Researcher: What surface does this minibinder cover on its target, a bacterial CENP-V/GFA domain-containing protein?

The target sequence is MIYKGSCLCGEVTFEIEGDFDNFYLCHCERCRKDTGSAHAANLFSSTAKLKWLSGQDKTKTFNFRLEGHIKSFCTNCGAALPNIQMDGRLLVVPAGCMDSDINIKPQGHIFYASKANWDTDLEKAPKFQKLPNG

The starting binder is MEKYRVKKLDGEVVELTEEELFKELKKLIDEHNLPGYFPFFVSADPEQQVELFQELVEIVKSQ

Computed backbone of the complex, before any changes:
């Protein structure tokens, strides 16, 4: 499979060739602070290859302390981007930066005990196709 | 500065810094060929790494 992705402003573009092994939704505090959201949505692969198509010089990687929380992002727009961990053995891809359809679904929620207090019954919230009416 | 308490395979209880905990957990995964735990390892904070360490020790003992 060949997947394409980009940052928000479009200056960083990339390609991923191969398959993803895992897709998890992580509710830990660091993932919530990293994303500003209920959870991170990360794809993982031990075999897929990341190729930067444009804007690699506008990527930056932040390593939070020695605990190993890693965030790669576009320096112009802040959008999350793929990173490589475990000495090159693990590709980590924020699902939201993917432009191609992803052929696997999230396998589950991890570190769910750490979820935010407002992250409850989200599926039950009303679903508006556009803006709320009323 | 902060120390994290784990019980190793041999039963020894040790207190580890965050860096030492990361290294010991990575070593446990590598030595016992558990790469399927990489997504959990890289997603965990130190307290979650303690829990993962204890879980993996039990998994290894059951082999």
């Amino acid at each position: 499979m060949i997947y394409k992705g980009s940052c928000l402003c479009g200056e960083v573009t990339f390609e991923i060739e191969g398959d993803f092994d895992n897709f998890y939704l992580c509710h830990c505090e660091r993932c919530r602070k990293d994303t500003g959201s209920a959870h991170a949505a990360n794809l993982f692969s031990s075999t897929a290859k990341l190729k930067w198509l444009s804007g690699q010089d506008k990527t930056k990687t932040f390593n939070f302390r020695l605990e190993g929380h890693i965030k790669s992002f576009c320096t112009n727009c802040g959008a999350a981007l793929p990173n490589i961990q475990m000495d090159g053995r693990l590709l980590v891809v924020p699902a939201g930066c993917m432009d191609s359809d992803i052929n696997i679904k999230p396998q589950g929620h991890i570190f769910y005990a750490s979820k935010a207090n407002w992250d409850t019954d989200l599926e039950k919230a009303p679903k508006f196709q556009k803006l709320p009416n009323g | 500065m902060e120390k994290y308490r784990v019980k190793k395979l041999d039963g020894e209880v040790v207190e580890l810094t965050e860096e030492e905990l990361f290294k010991e957990l990575k070593k446990l995964i590598d030595e016992h060929n558990l790469p399927g735990y990489f997504p959990f390892f890289v997603s965990a904070d130190p307290e979650q790494q303690v829990e993962l360490f204890q879980e993996l020790v039990e998994i290894v003992k059951s082999q």

Modeller: It covers a patch of strands and loops where hydrophobic side chains are bordered by charged ones. Structures and binding changes alike are computed predictions, not measurements.

Researcher: The binder's Asp30, in helix 1, forms a salt bridge with target Arg89. Is the Asp30Glu mutant predicted to bind more strongly, more weakly or the same?

Modeller: About the same, so Asp30 stays. Glutamate keeps the bridge and rests against Arg89, but nears the negative target Asp87, while binder Glu19 loses target Leu66. These effects may cancel.

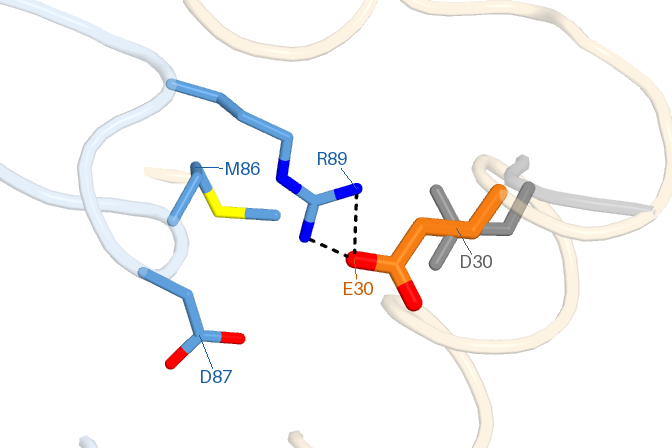
Asp30Glu beside target Met86, Asp87 and Arg89, with the old side chain gray, the new one orange and target residues blue. Each close-up shows one of several predicted models, with close polar atoms joined by dashes; some don't hold up in repeat predictions, and the text doesn't count them.

Researcher: In binder helix 2, Phe40 lies against target Tyr24 and Ile110, and in the following loop Asp45 meets target Arg30. Phe40Tyr with Asp45Glu: gain, loss or wash?

Modeller: A large predicted loss. The binder cannot be placed reliably, so there are no contacts to interpret, and neither mutation can be blamed alone.

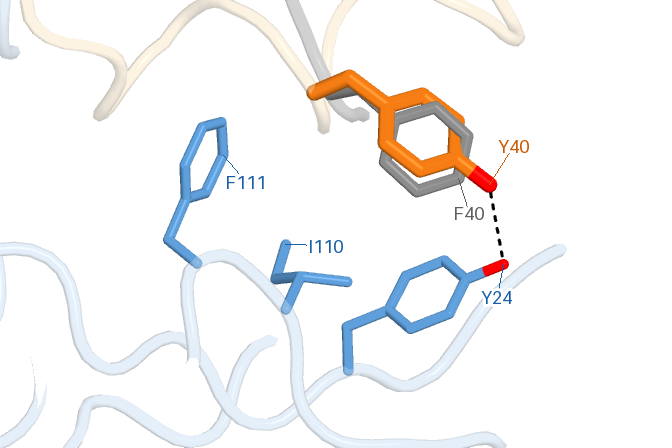
Phe40Tyr with target Tyr24, Ile110 and Phe111.

Researcher: Phe41, also in helix 2, touches target Met86. Does Phe41Trp improve the fit?

Modeller: No, predicted binding is far worse, and the binder's placement is uncertain. The larger ring may not fit beside Met86.

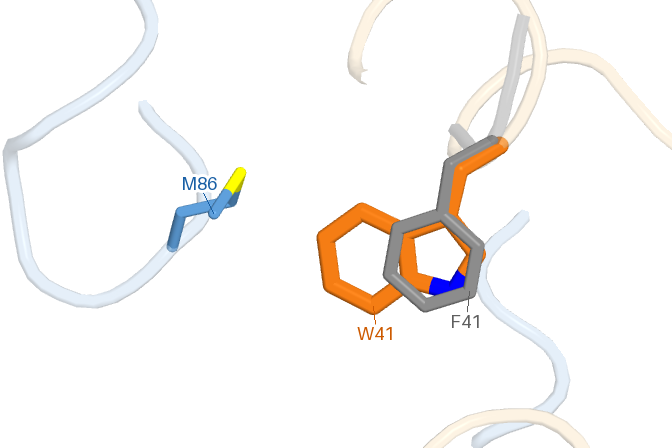
Phe41Trp with target Met86.

Researcher: Does Phe41Val, a smaller residue at that same contact, disrupt association?

Modeller: Yes, predicted association weakens, though less than with tryptophan. Again no dependable arrangement emerges. Valine may be too short, and its branching near the backbone suits helices poorly.

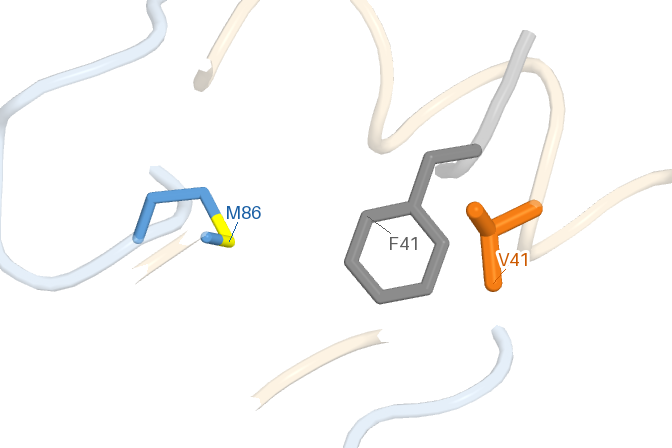
Phe41Val with target Met86.

Researcher: The binder's Pro39, early in helix 2, sits against target Asn22, Tyr24 and Phe44. Is Pro39Lys stronger, weaker or unchanged?

Modeller: Far weaker in the prediction, with no trustworthy bound structure. A long, charged side chain probably suits this largely aromatic spot less than a compact, rigid ring.

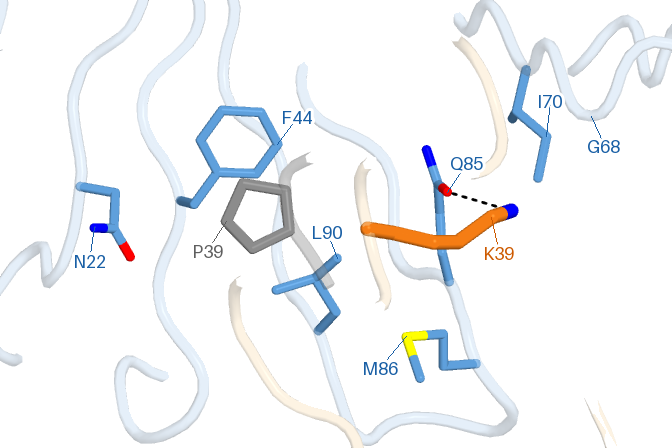
Pro39Lys with target residues including Asn22, Phe44, Gln85 and Met86.

Researcher: Phe22 in binder helix 1 only grazes target Leu66 and Glu67. Is Phe22Gly a gain, a loss or a wash?

Modeller: A predicted wash, so Phe22 stays. Glycine just brushes Glu67, and binder Lys23 now leans on that residue. The ring seems to add little here.

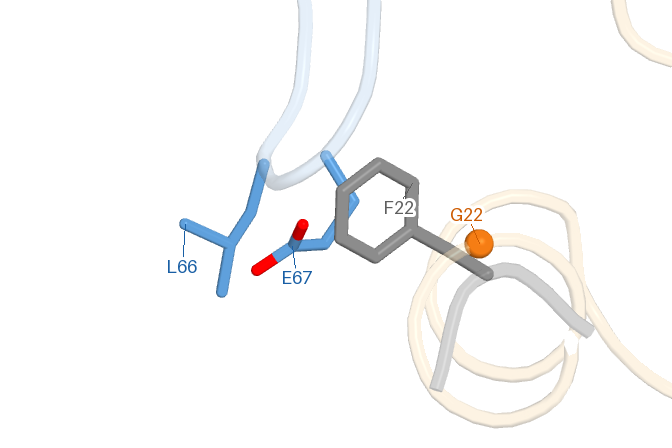
Phe22Gly with target Leu66 and Glu67.

Researcher: Gln49 in binder helix 3 has no consistent target contact. Does Gln49Glu improve complementarity?

Modeller: No, computed binding worsens greatly, and the binder has no reliable placement. The contacts don't explain this, though the added negative charge could be responsible.

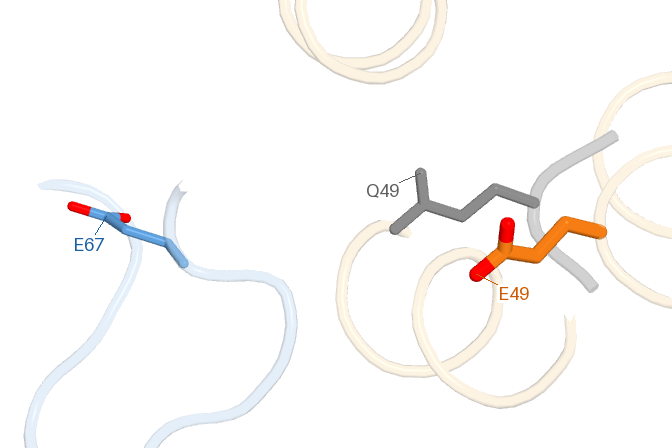
Gln49Glu with target Glu67.

Researcher: Val13, in the binder's second strand, also lacks a lasting contact. Does Val13Ile disrupt association?

Modeller: No, predicted association is essentially unaffected. Isoleucine doesn't engage the target either, and the start remains the best design so far.

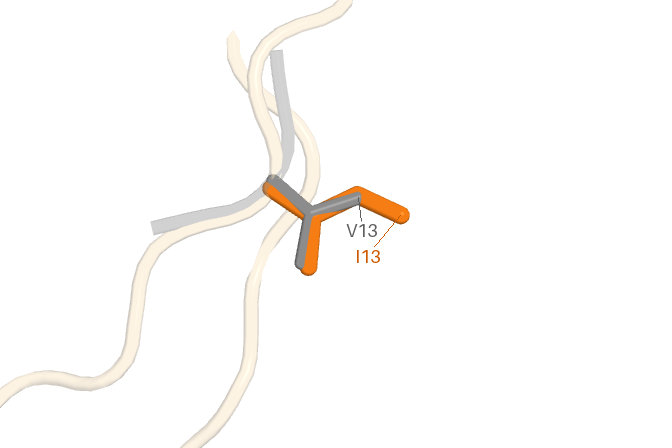
Val13Ile, with no target residue near enough to draw.

Researcher: Gln48 in binder helix 3 rests on target Phe111 and hydrogen-bonds to target Ser114. Where does Gln48Asn fall: stronger, weaker or unchanged?

Modeller: Stronger by prediction, making it the best design so far. Asparagine keeps both interactions. Binder Asp45 now touches target Cys28 and hydrogen-bonds to the backbone of target Glu29, despite nearing its negative charge, while binder Ser43 leaves Phe111. The shorter amide may let the neighboring loop settle closer.

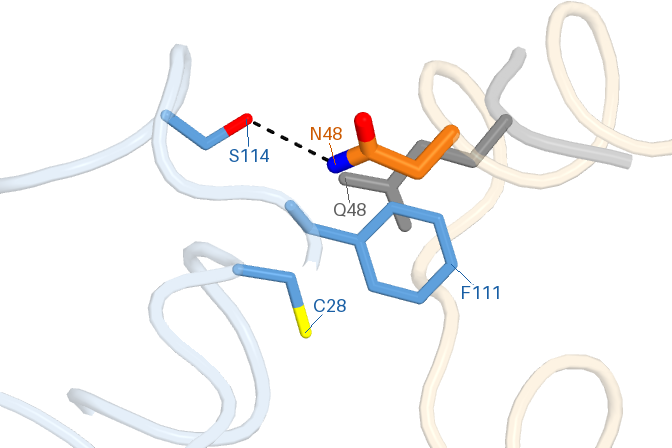
Gln48Asn with target Cys28, Phe111 and Ser114.

Researcher: Phe38 in binder helix 2 contacts target Met86, Arg89 and Leu90. Adding Phe38Met: gain, loss or wash?

Modeller: A predicted gain, and it is carried forward with Asn48. Methionine touches the same residues, so the contacts alone don't explain it. A flexible hydrophobic chain may follow this surface better than a flat ring.

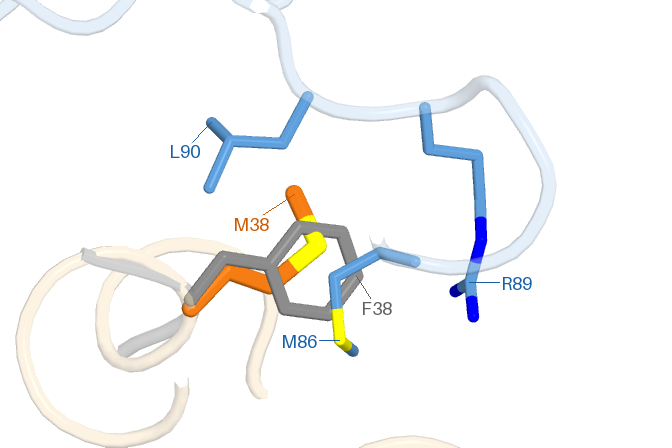
Phe38Met with target Met86, Arg89 and Leu90.

Researcher: Arg5, in the binder's first strand, makes no regular contact with the target. Does Arg5Lys improve the interface?

Modeller: No, modelled binding is about the same, and Arg5 stays. Lysine keeps the charge and likewise stays off the target, which is probably why.

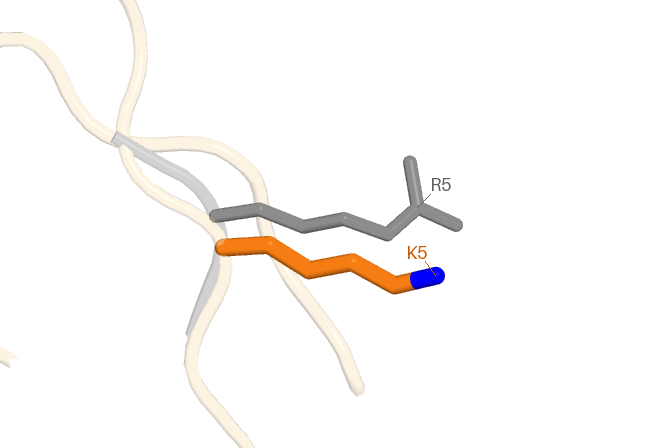
Arg5Lys, with no target residue near enough to draw.

Researcher: Binder Phe40 lies on target Tyr24 and Ile110, and binder Phe41 on target Met86. Do Phe40Leu and Phe41Leu together disrupt association?

Modeller: No, they are predicted to promote it, and both join the best design so far. The leucines keep those partners, and binder Pro39 regains a contact with target Asn22 that it has in the starting design. Leucine favors helices and falls between valine and tryptophan in size, which may suit position 41, but neither mutation can be credited separately.

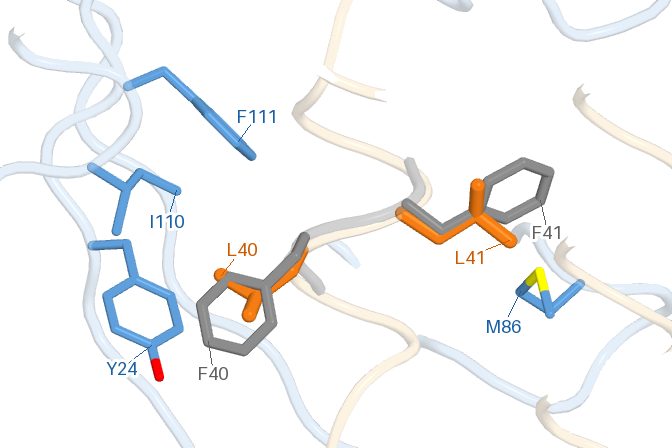
Phe40Leu and Phe41Leu with target Tyr24, Met86, Ile110 and Phe111.

Researcher: Ser43, at the end of binder helix 2, now touches target Cys26. Does Ser43Ile make a stronger binder, a weaker one or no difference?

Modeller: A far weaker one, as modelled. Isoleucine reaches target Phe44 and Ile110 as well as Cys26, but binder Glu18 loses its salt bridge and packing with target Arg65, and Pro39 loses Asn22. The extra bulk may wedge the partners apart elsewhere.

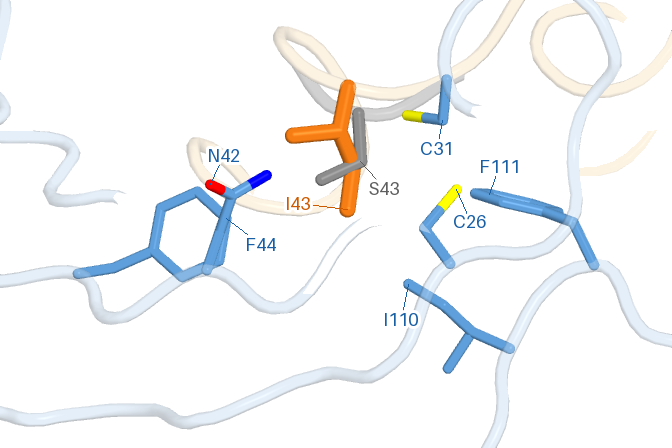
Ser43Ile with target residues including Cys26, Phe44 and Ile110.

Researcher: With binder Phe22 now resting on target Glu67, and Ser43 on Cys26, is Phe22Asn plus Ser43Leu a gain, a loss or a wash?

Modeller: A large computed loss. Asn22 hydrogen-bonds to the Glu67 backbone, and Leu43 meets target Tyr24, Cys26, Phe44 and Ile110. However, binder Lys26 switches its salt bridge from target Asp87 to Glu67, and binder Asp45 loses Cys28 and its hydrogen bond to Glu29. Crowding at 43 would fit the isoleucine result, although this mutant doesn't isolate it.

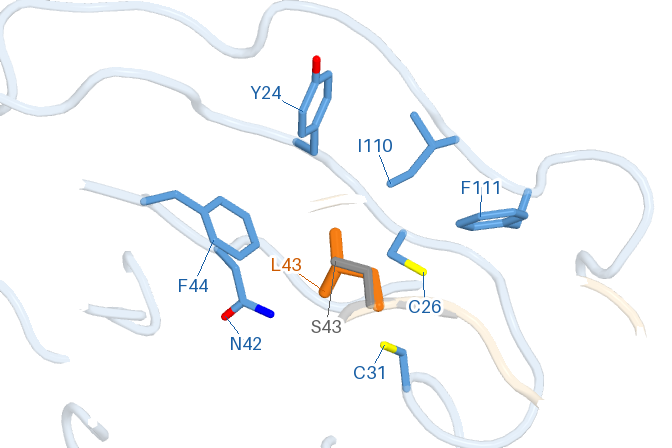
Ser43Leu with target residues including Tyr24, Cys26, Phe44 and Ile110.

Researcher: Glu18 in binder helix 1 forms salt bridges with target Arg30 and Arg65, and lies along the latter. Does Glu18Leu improve complementarity?

Modeller: No, predicted binding worsens. Leucine touches target Glu67 instead, and binder Phe22 picks up target Gly68. That packing probably cannot replace the charge pairing.

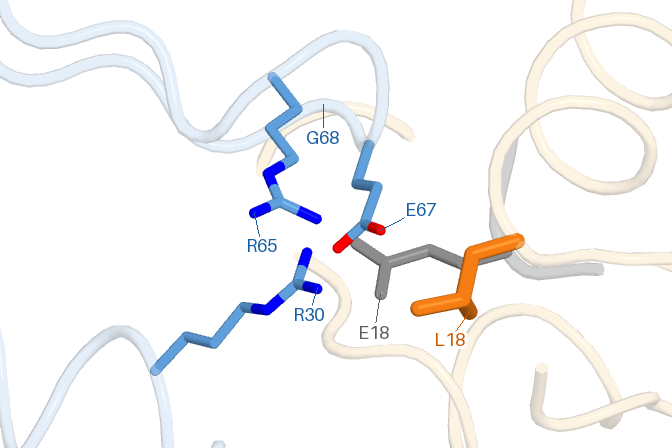
Glu18Leu with target Arg30, Arg65, Glu67 and Gly68.

Researcher: In binder helix 2, Gly36 has no persistent target contact, while Leu41 touches target Met86. Does Gly36Pro with Leu41Met disrupt association?

Modeller: Yes, severely, in the prediction. Pro36 stays off the target and Met41 keeps Met86, but binder Val42, Ser43 and Asp45 lose target Phe44, Cys26 and Cys28, respectively. Proline's restricted backbone might shift the helix, though either mutation could be responsible.

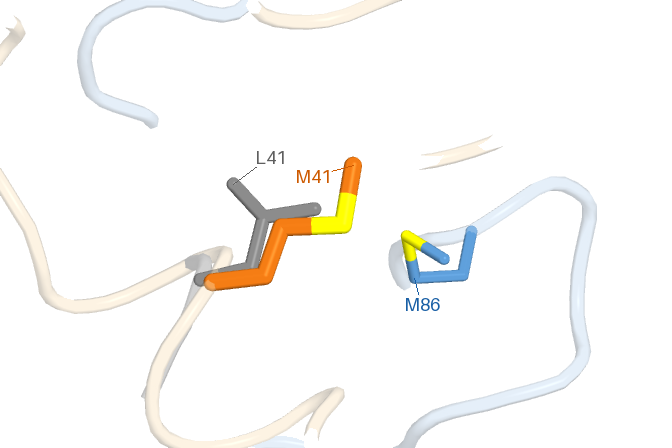
Leu41Met with target Met86.

Researcher: Which design comes out best overall?

Modeller: The one carrying Phe38Met, Phe40Leu, Phe41Leu and Gln48Asn. It is predicted to bind far better than the start, and its interface is modelled with confidence.

Its sequence is MEKYRVKKLDGEVVELTEEELFKELKKLIDEHNLPGYMPLLVSADPENQVELFQELVEIVKSQ

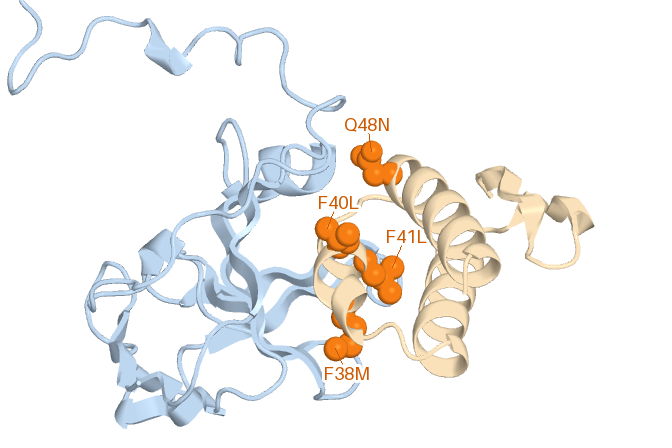
The final complex, with the target pale blue, the binder pale orange and side chains that differ from the start as orange spheres.

Researcher: So what does this target want from a binder?

Modeller: The predictions favor medium-sized hydrophobic side chains along helix 2. Binder Met38, Leu41 and Val42 gather around target Met86, while binder Pro39 and Leu40 cover target Tyr24. Position 43 appears best kept small, like serine. Beyond it, asparagine at 48 suits target Phe111 and Ser114, and binder Asp45 reaches the backbone of target Glu29.

On helix 1, the favored design pairs opposite charges: binder Glu18 with target Arg30 and Arg65, binder Lys26 with target Asp87, and binder Asp30 with target Arg89.

The predictions argue against bulk at binder position 43, lysine at 39, tryptophan or valine at 41, leucine at 18 and glutamate at 49. They also disfavor Phe40Tyr with Asp45Glu, and Gly36Pro with Leu41Met. Overall, they favor side chains that fit their own site without costing the binder key contacts elsewhere.